Editing a minibinder against a 4'-phosphopantetheinyl transferase domain

The target was a 4'-phosphopantetheinyl transferase domain-containing protein from Bacteroidota, represented by this sequence: MIGNDVIDILQTRRESNWQRSGFIAKLFNDEEQLLIEKSTDPESMLWILWSMKEAAYKVHNRKTKIREYIPKKLICKIESQNQNSINGKVTCLKNIYYTQTLFSKDSIHTIAVSVLDDLNKVIEVEKKSIVKDQYGIPYLDVSSQNRLQDISISHHGRFEKAVTISS

The starting design was an 82-residue minibinder: QTIRDFFDELRRLRRRARRLEENGINEESLQELVDEIERLTSRARRALRRSGGDDEELARLLDEIEDLRDDQRFRLRRYRDF

This is the structural model for those sequences.
């Protein structure tokens, strides 16, 4: 299973006053708040962690079929970090989701998967042959194989990203 | 527009947000709610600017309006993203 979230940094600045009192504490636990505070770029770290929660939630929603607003139940940990990428985990209840985030000055894009090795099989695709189930969950219709494939689509500001796990 | 008018509108929008949560969320209704909160946010900002920024009660009320806006925007993204 796969989920993603794309963030347009300029658009988040127009939409949110993230420095407003109580904003961070409402969405993030104490460990996540420390990650933000100790970062050389707290704004970027905040939106990276948020995109991890959003991407993982989309995987979780495919599993549960239940739509929820549960940002504090989605607990982020960073496993490794370099200049333009972060690998991490998101825990929700008894489930673990594995994440990879690519980021720049302009955008953040996080991919979450339920199986760690599937991160190496992620491909970006065009939005074609999409069907939705009764819960509004999208699938890629692979008619040549008579099957539905997981797809995740995210749009924010200037950016749109559609991702799947290649077979 | 008085500060009481802003408070009354905020209270109405908070009740509407709770009803959407309790009765099952319709994406269209949630979008309409977000749009109304955005308009209230804009009006409250203009009123605070006209006061010269010294109205502490209006400033606190604007923070509460922005809090509701951010909550409902995050809910809306979860219903729109797939």

The site combined charged and aromatic side chains, and the binder met it with its third helix and C-terminal residue. Acidic binder residues faced Arg20 and Lys26 of the target. Farther along, the helix passed the target's Trp50, Glu54, Tyr57 and Tyr69, and the chain ended near the target's Lys58 and Lys132.

All structures and all gains, losses and ties described here were computed, not measured. Each variant was made from the best design so far, called the reference, and compared with it.

Changing binder aspartate 71 to glutamate raised computed binding. Asp71 had formed a salt bridge with target Lys26, whereas Glu71, longer by one methylene group, lay against target Tyr69. Binder Asp67, already paired with that lysine, now also rested against it. The edit may therefore have gained contact with an aromatic ring without leaving the lysine unpartnered. This variant became the reference.

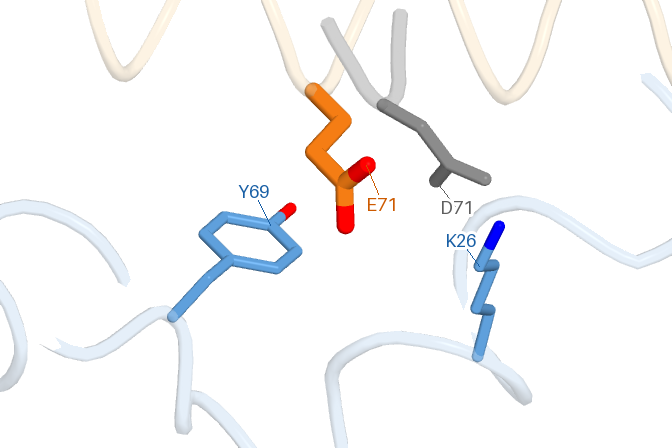
Binder aspartate 71 to glutamate, with the old side chain in gray, the new one in orange, and target Lys26 and Tyr69 in blue. Each close-up shows one of several predicted models, with close polar atoms joined by dashes; the text goes by what most predictions agree on, which may be fewer bonds.

The edit of arginine 73 to histidine left computed binding about the same. Arg73 had touched target Glu15 and donated a hydrogen bond to its backbone. His73 kept only the touch, which suggested that the hydrogen bond contributed little. The reference retained arginine.

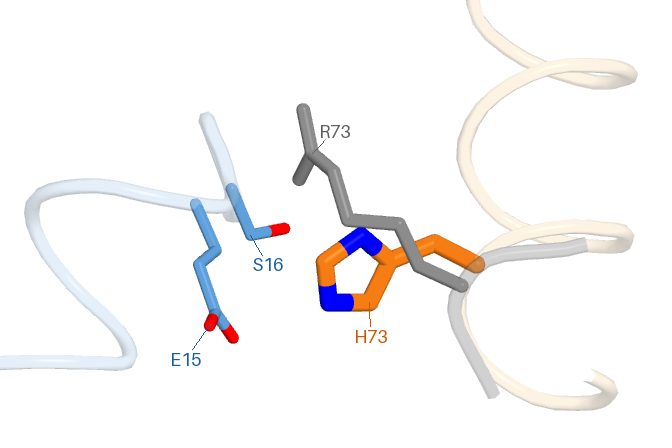
Binder arginine 73 to histidine, beside target Glu15 and Ser16.

Together, aspartate 70 to proline and arginine 77 to tyrosine were predicted to destabilize the complex severely. Asp70 had formed a salt bridge with target Arg20. Arg77 had formed another with target Asp5, while hydrogen bonding to the backbone of target Val6 and lying against target His156. The variant could not be placed reliably on the target, so its contacts were unknown. Both edits removed a paired charge, and proline also tends to disrupt helices, but their effects could not be separated. Neither was kept.

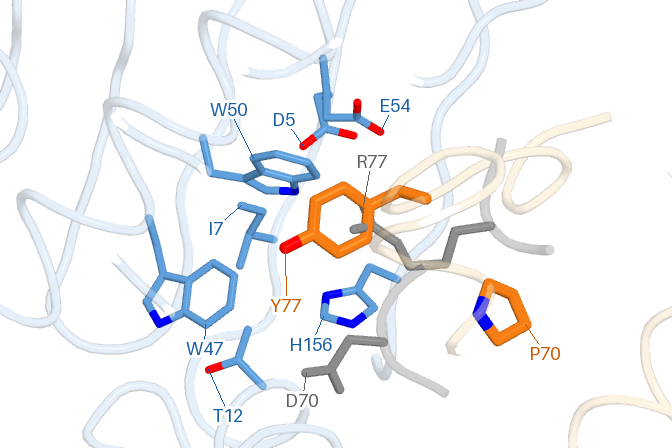
Binder aspartate 70 to proline and arginine 77 to tyrosine, laid onto the reference pose near target Asp5, Trp50, Glu54 and His156.

Converting aspartate 63 to asparagine was computed to be favorable. Asp63 had only grazed target Arg20, but Asn63 hydrogen bonded to that arginine and to the backbone of target Ser21. An amide can both donate and accept hydrogen bonds, while a carboxylate only accepts them, and this versatility probably suited the target loop. Asn63 was carried forward.

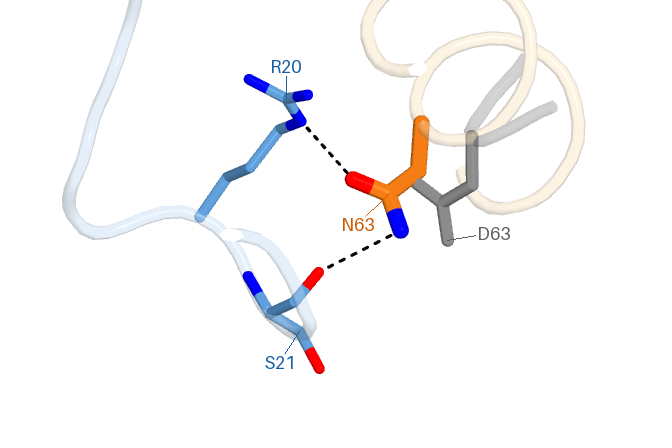
Binder aspartate 63 to asparagine, with target Arg20 and Ser21.

The next variant combined isoleucine 37 to alanine with phenylalanine 82 to glutamine, and computed binding went up. Position 37, in the binder's second helix, had no persistent target contact with either side chain. Phe82 had rested among the target's Tyr57, Lys58, Asn61, Arg67 and Pro138. Gln82 instead hydrogen bonded to target Asn61 and Arg67 and, through its own backbone, to target Lys132. Elsewhere, binder Asp81 gained contact with target Ile153, while binder Glu66 lost a backbone hydrogen bond to target Arg20 and binder Asp70 parted from target Phe23. Glutamine plausibly suited its largely polar neighbors, although a contribution from Ala37 could not be excluded. Both edits entered the reference.

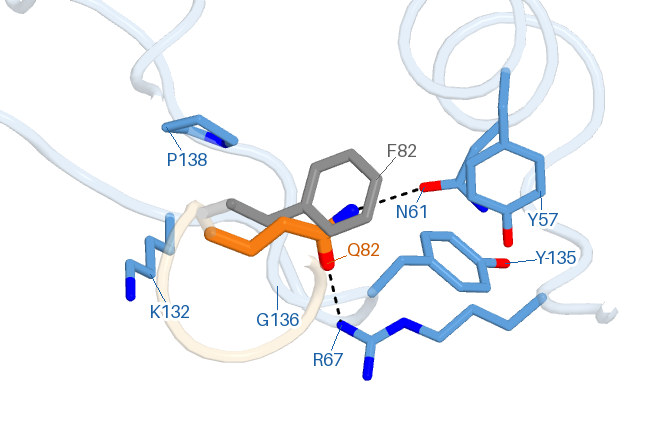
Binder phenylalanine 82 to glutamine, among target residues including Tyr57, Asn61, Arg67 and Lys132.

Pairing glutamate 66 to glutamine with arginine 78 to glutamine lowered computed binding. Position 66 touched target Arg20 both before and after. Arg78 had formed a salt bridge with target Glu54, lain along target Tyr57 and hydrogen bonded to the backbone of target Glu68. Gln78 preserved only the tyrosine contact, and binder Phe74 exchanged contact with target Trp47 for contact with Glu54. Position 78 was the likelier cause, though this variant did not isolate it. Both edits were discarded.

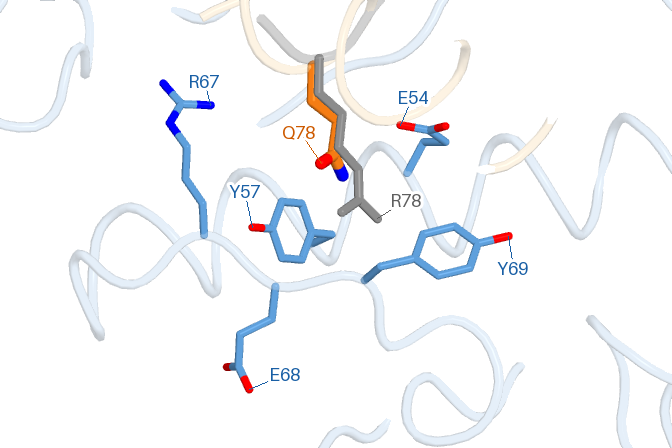
Binder arginine 78 to glutamine, near target Glu54, Tyr57 and Glu68.

The single edit of arginine 78 to asparagine was computed to be unfavorable. Asn78 still touched target Tyr57, and it hydrogen bonded to target Glu54 and, through its backbone, to target Arg67. However, the salt bridge and the bond to the target's Glu68 backbone were gone, as was a hydrogen bond from binder Asp70 to target Ser16. A short neutral amide apparently could not substitute for arginine's charge and reach, and Arg78 stayed.

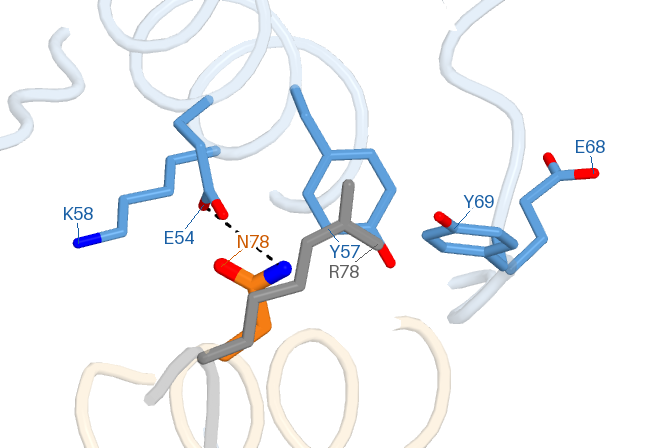
Binder arginine 78 to asparagine, with target Glu54, Tyr57, Lys58, Glu68 and Tyr69.

Changing phenylalanine 74 to asparagine was predicted to stabilize the complex. Phe74 had nestled against the target's Trp47, Trp50 and Tyr69. Asn74 gave up both tryptophans, kept the tyrosine and formed a hydrogen bond with target Glu54. Binder Glu66 also gained a hydrogen bond to target Asn17, while binder Asp70 lost its bond to target Ser16. Aromatic surroundings might seem to call for an aromatic partner, but supplying a donor to the nearby carboxylate may have been worth more. Asn74 joined the reference.

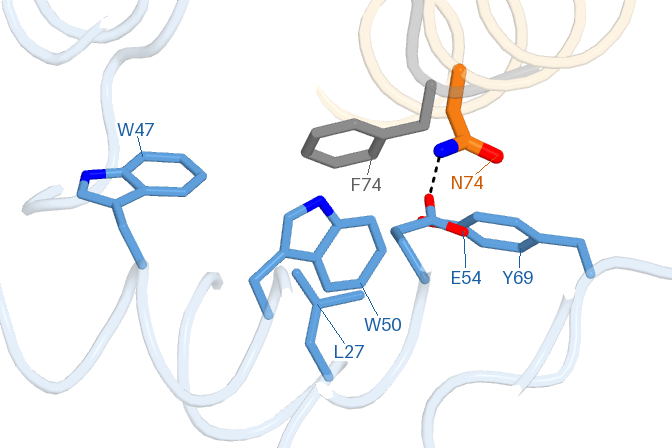
Binder phenylalanine 74 to asparagine, among target Leu27, Trp47, Trp50, Glu54 and Tyr69.

With the edit of arginine 78 to histidine, computed binding fell sharply. His78 reached the same target partners, Glu54, Tyr57 and the Glu68 backbone, but a hydrogen bond replaced the salt bridge. Binder Asn74 also lost its bond to Glu54, and new contacts elsewhere along the helix did not compensate. Histidine is mostly uncharged at neutral pH, so this result, like those for glutamine and asparagine, pointed to a need for positive charge here. The edit was rejected.

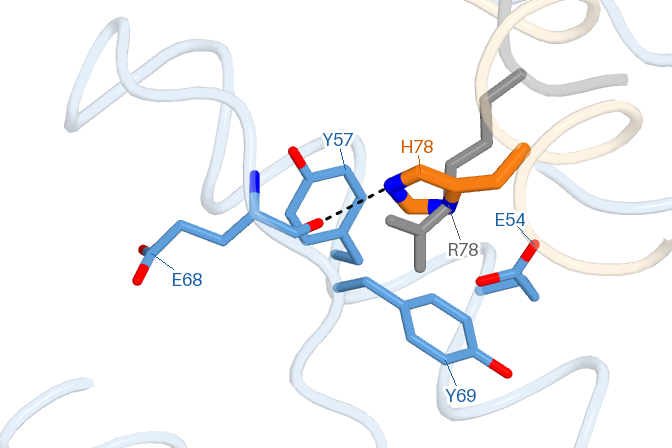
Binder arginine 78 to histidine, beside target Glu54, Tyr57, Glu68 and Tyr69.

Aspartate 81 to valine was computed to be strongly unfavorable. Although close to the like charge of target Asp5, Asp81 had formed a salt bridge with target Lys58, hydrogen bonded to the backbone of target His155 and touched target Ile153 and Ser154. Val81 merely leaned against the lysine. Other hydrogen bonds vanished too, including those from binder Asn74 to target Glu54 and from binder Arg77 to target Val6. The carboxylate seemed to anchor a polar network whose value outweighed the nearby repulsion, and it was retained.

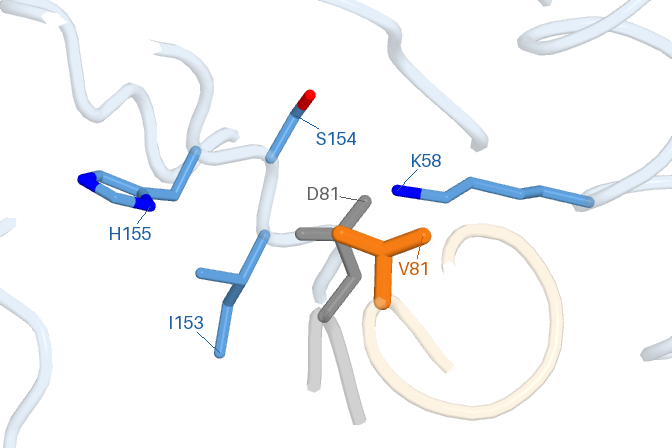
Binder aspartate 81 to valine, with target Lys58, Ile153, Ser154 and His155.

Editing glutamine 82 to tyrosine was predicted to destabilize the complex. In this reference, Gln82 hydrogen bonded to target Arg67 and touched target Gly136. Tyr82 covered more of the target, bonded to target Asn61 and kept the backbone bond to target Lys132, but it contacted Arg67 without a hydrogen bond. Phenylalanine had lacked that bond too, suggesting that it mattered more than the extra surface of a ring. Gln82 remained.

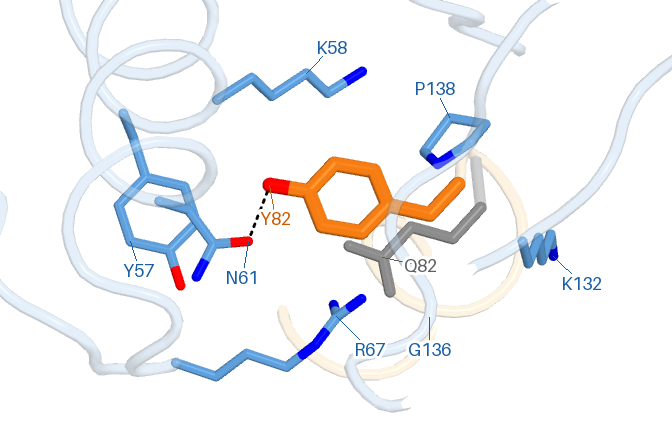
Binder glutamine 82 to tyrosine, near target Asn61, Arg67, Lys132 and Gly136.

Arginine 69 to lysine was computed to be roughly neutral. Arg69 had sat near the like charge of target Arg20. Lys69 instead hydrogen bonded to the backbone of target Glu15, but binder Glu66 lost its bond to target Asn17. These changes may have offset each other or may each have been minor. The reference was unchanged.

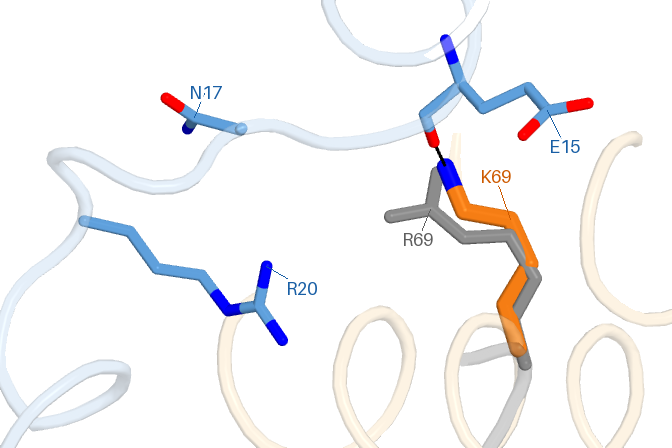
Binder arginine 69 to lysine, with target Glu15, Asn17 and Arg20.

Changing arginine 39 to alanine made no appreciable difference to computed binding. Neither side chain at this second-helix position held a lasting contact with the target, so there was probably little to lose. The edit was not adopted.

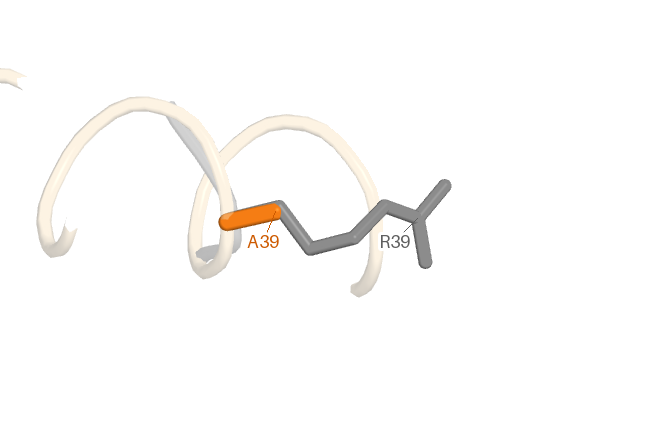
Binder arginine 39 to alanine, with no target residue close enough to draw.

A variant carrying glutamate 71 to lysine and arginine 73 to lysine was predicted to leave the complex about as stable as before. Lys71 lay against target Tyr69 as glutamate had. Lys73 touched target Glu15 without arginine's hydrogen bond, and binder Asn63 gained a bond to target Lys26. The tolerated charge reversal suggested that reach mattered more than charge at position 71, although compensation between the edits was possible. Neither was carried forward.

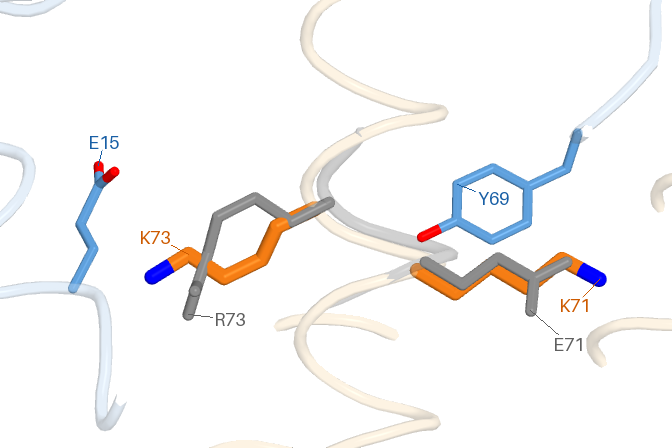
Binder glutamate 71 to lysine and arginine 73 to lysine, beside target Tyr69 and Glu15.

After the edit of leucine 61 to isoleucine, computed binding held steady. Although it belonged to the third helix, this position made no consistent target contact with either of these similar hydrophobic residues. Leucine was kept.

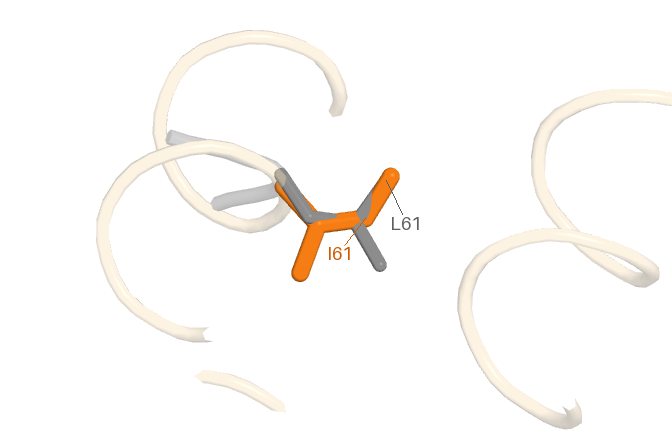
Binder leucine 61 to isoleucine, with no target residue near enough to show.

Glutamine 1 to methionine was computed to be neither favorable nor unfavorable. The binder's N-terminal residue had no sustained contact with the target in either form, and the reference stood.

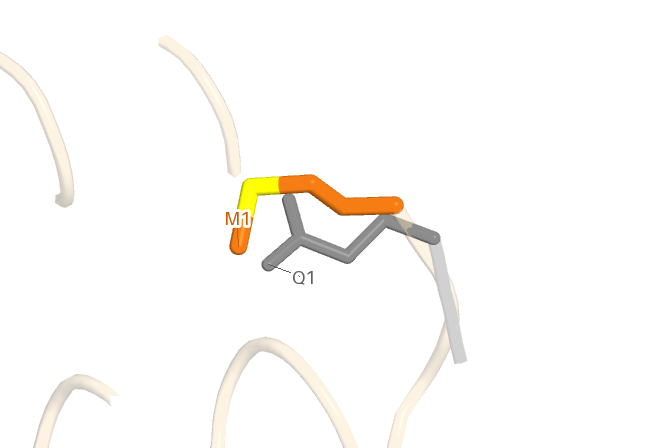
Binder glutamine 1 to methionine, with no target residue within drawing range.

The best design overall thus carried isoleucine 37 to alanine, aspartate 63 to asparagine, aspartate 71 to glutamate, phenylalanine 74 to asparagine and phenylalanine 82 to glutamine. Its computed binding was far above that of the starting design, and its interface was predicted with confidence.

Its sequence was: QTIRDFFDELRRLRRRARRLEENGINEESLQELVDEAERLTSRARRALRRSGGDDEELARLLNEIEDLRDEQRNRLRRYRDQ

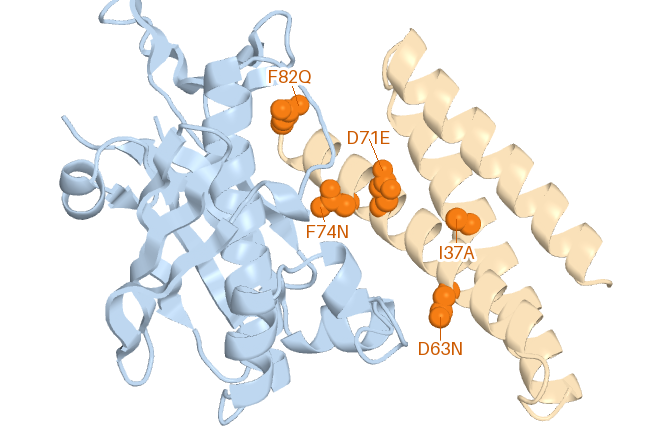
The whole final complex, with the target in pale blue, the binder in pale orange and the side chains that differ from the start as orange spheres.

Against this target, the predictions favored a polar helical face with well-matched charges and hydrogen bonds. The clearest preferences were for binder Arg78, a long cation opposite target Glu54, and binder Asp81, a carboxylate serving target Lys58 and the His155 backbone. Amides were preferred at binder position 63 beside target Ser21, at 74 beside target Glu54 and at 82 beside target Arg67. Binder position 71 appeared to need enough length to reach target Tyr69. Salt bridges from binder Asp67 and Asp70 to the target's Arg20 and Lys26 patch, and from binder Arg77 to target Asp5, rounded out the modelled interface, although none of these binder residues was edited alone.

The predictions disfavored neutral replacements at binder position 78, valine at 81, aromatic rings at 74 and 82, and the combination of proline at 70 with tyrosine at 77. They were largely indifferent to the edits tried at 69 and 73, and to those away from the interface at 1, 39 and 61.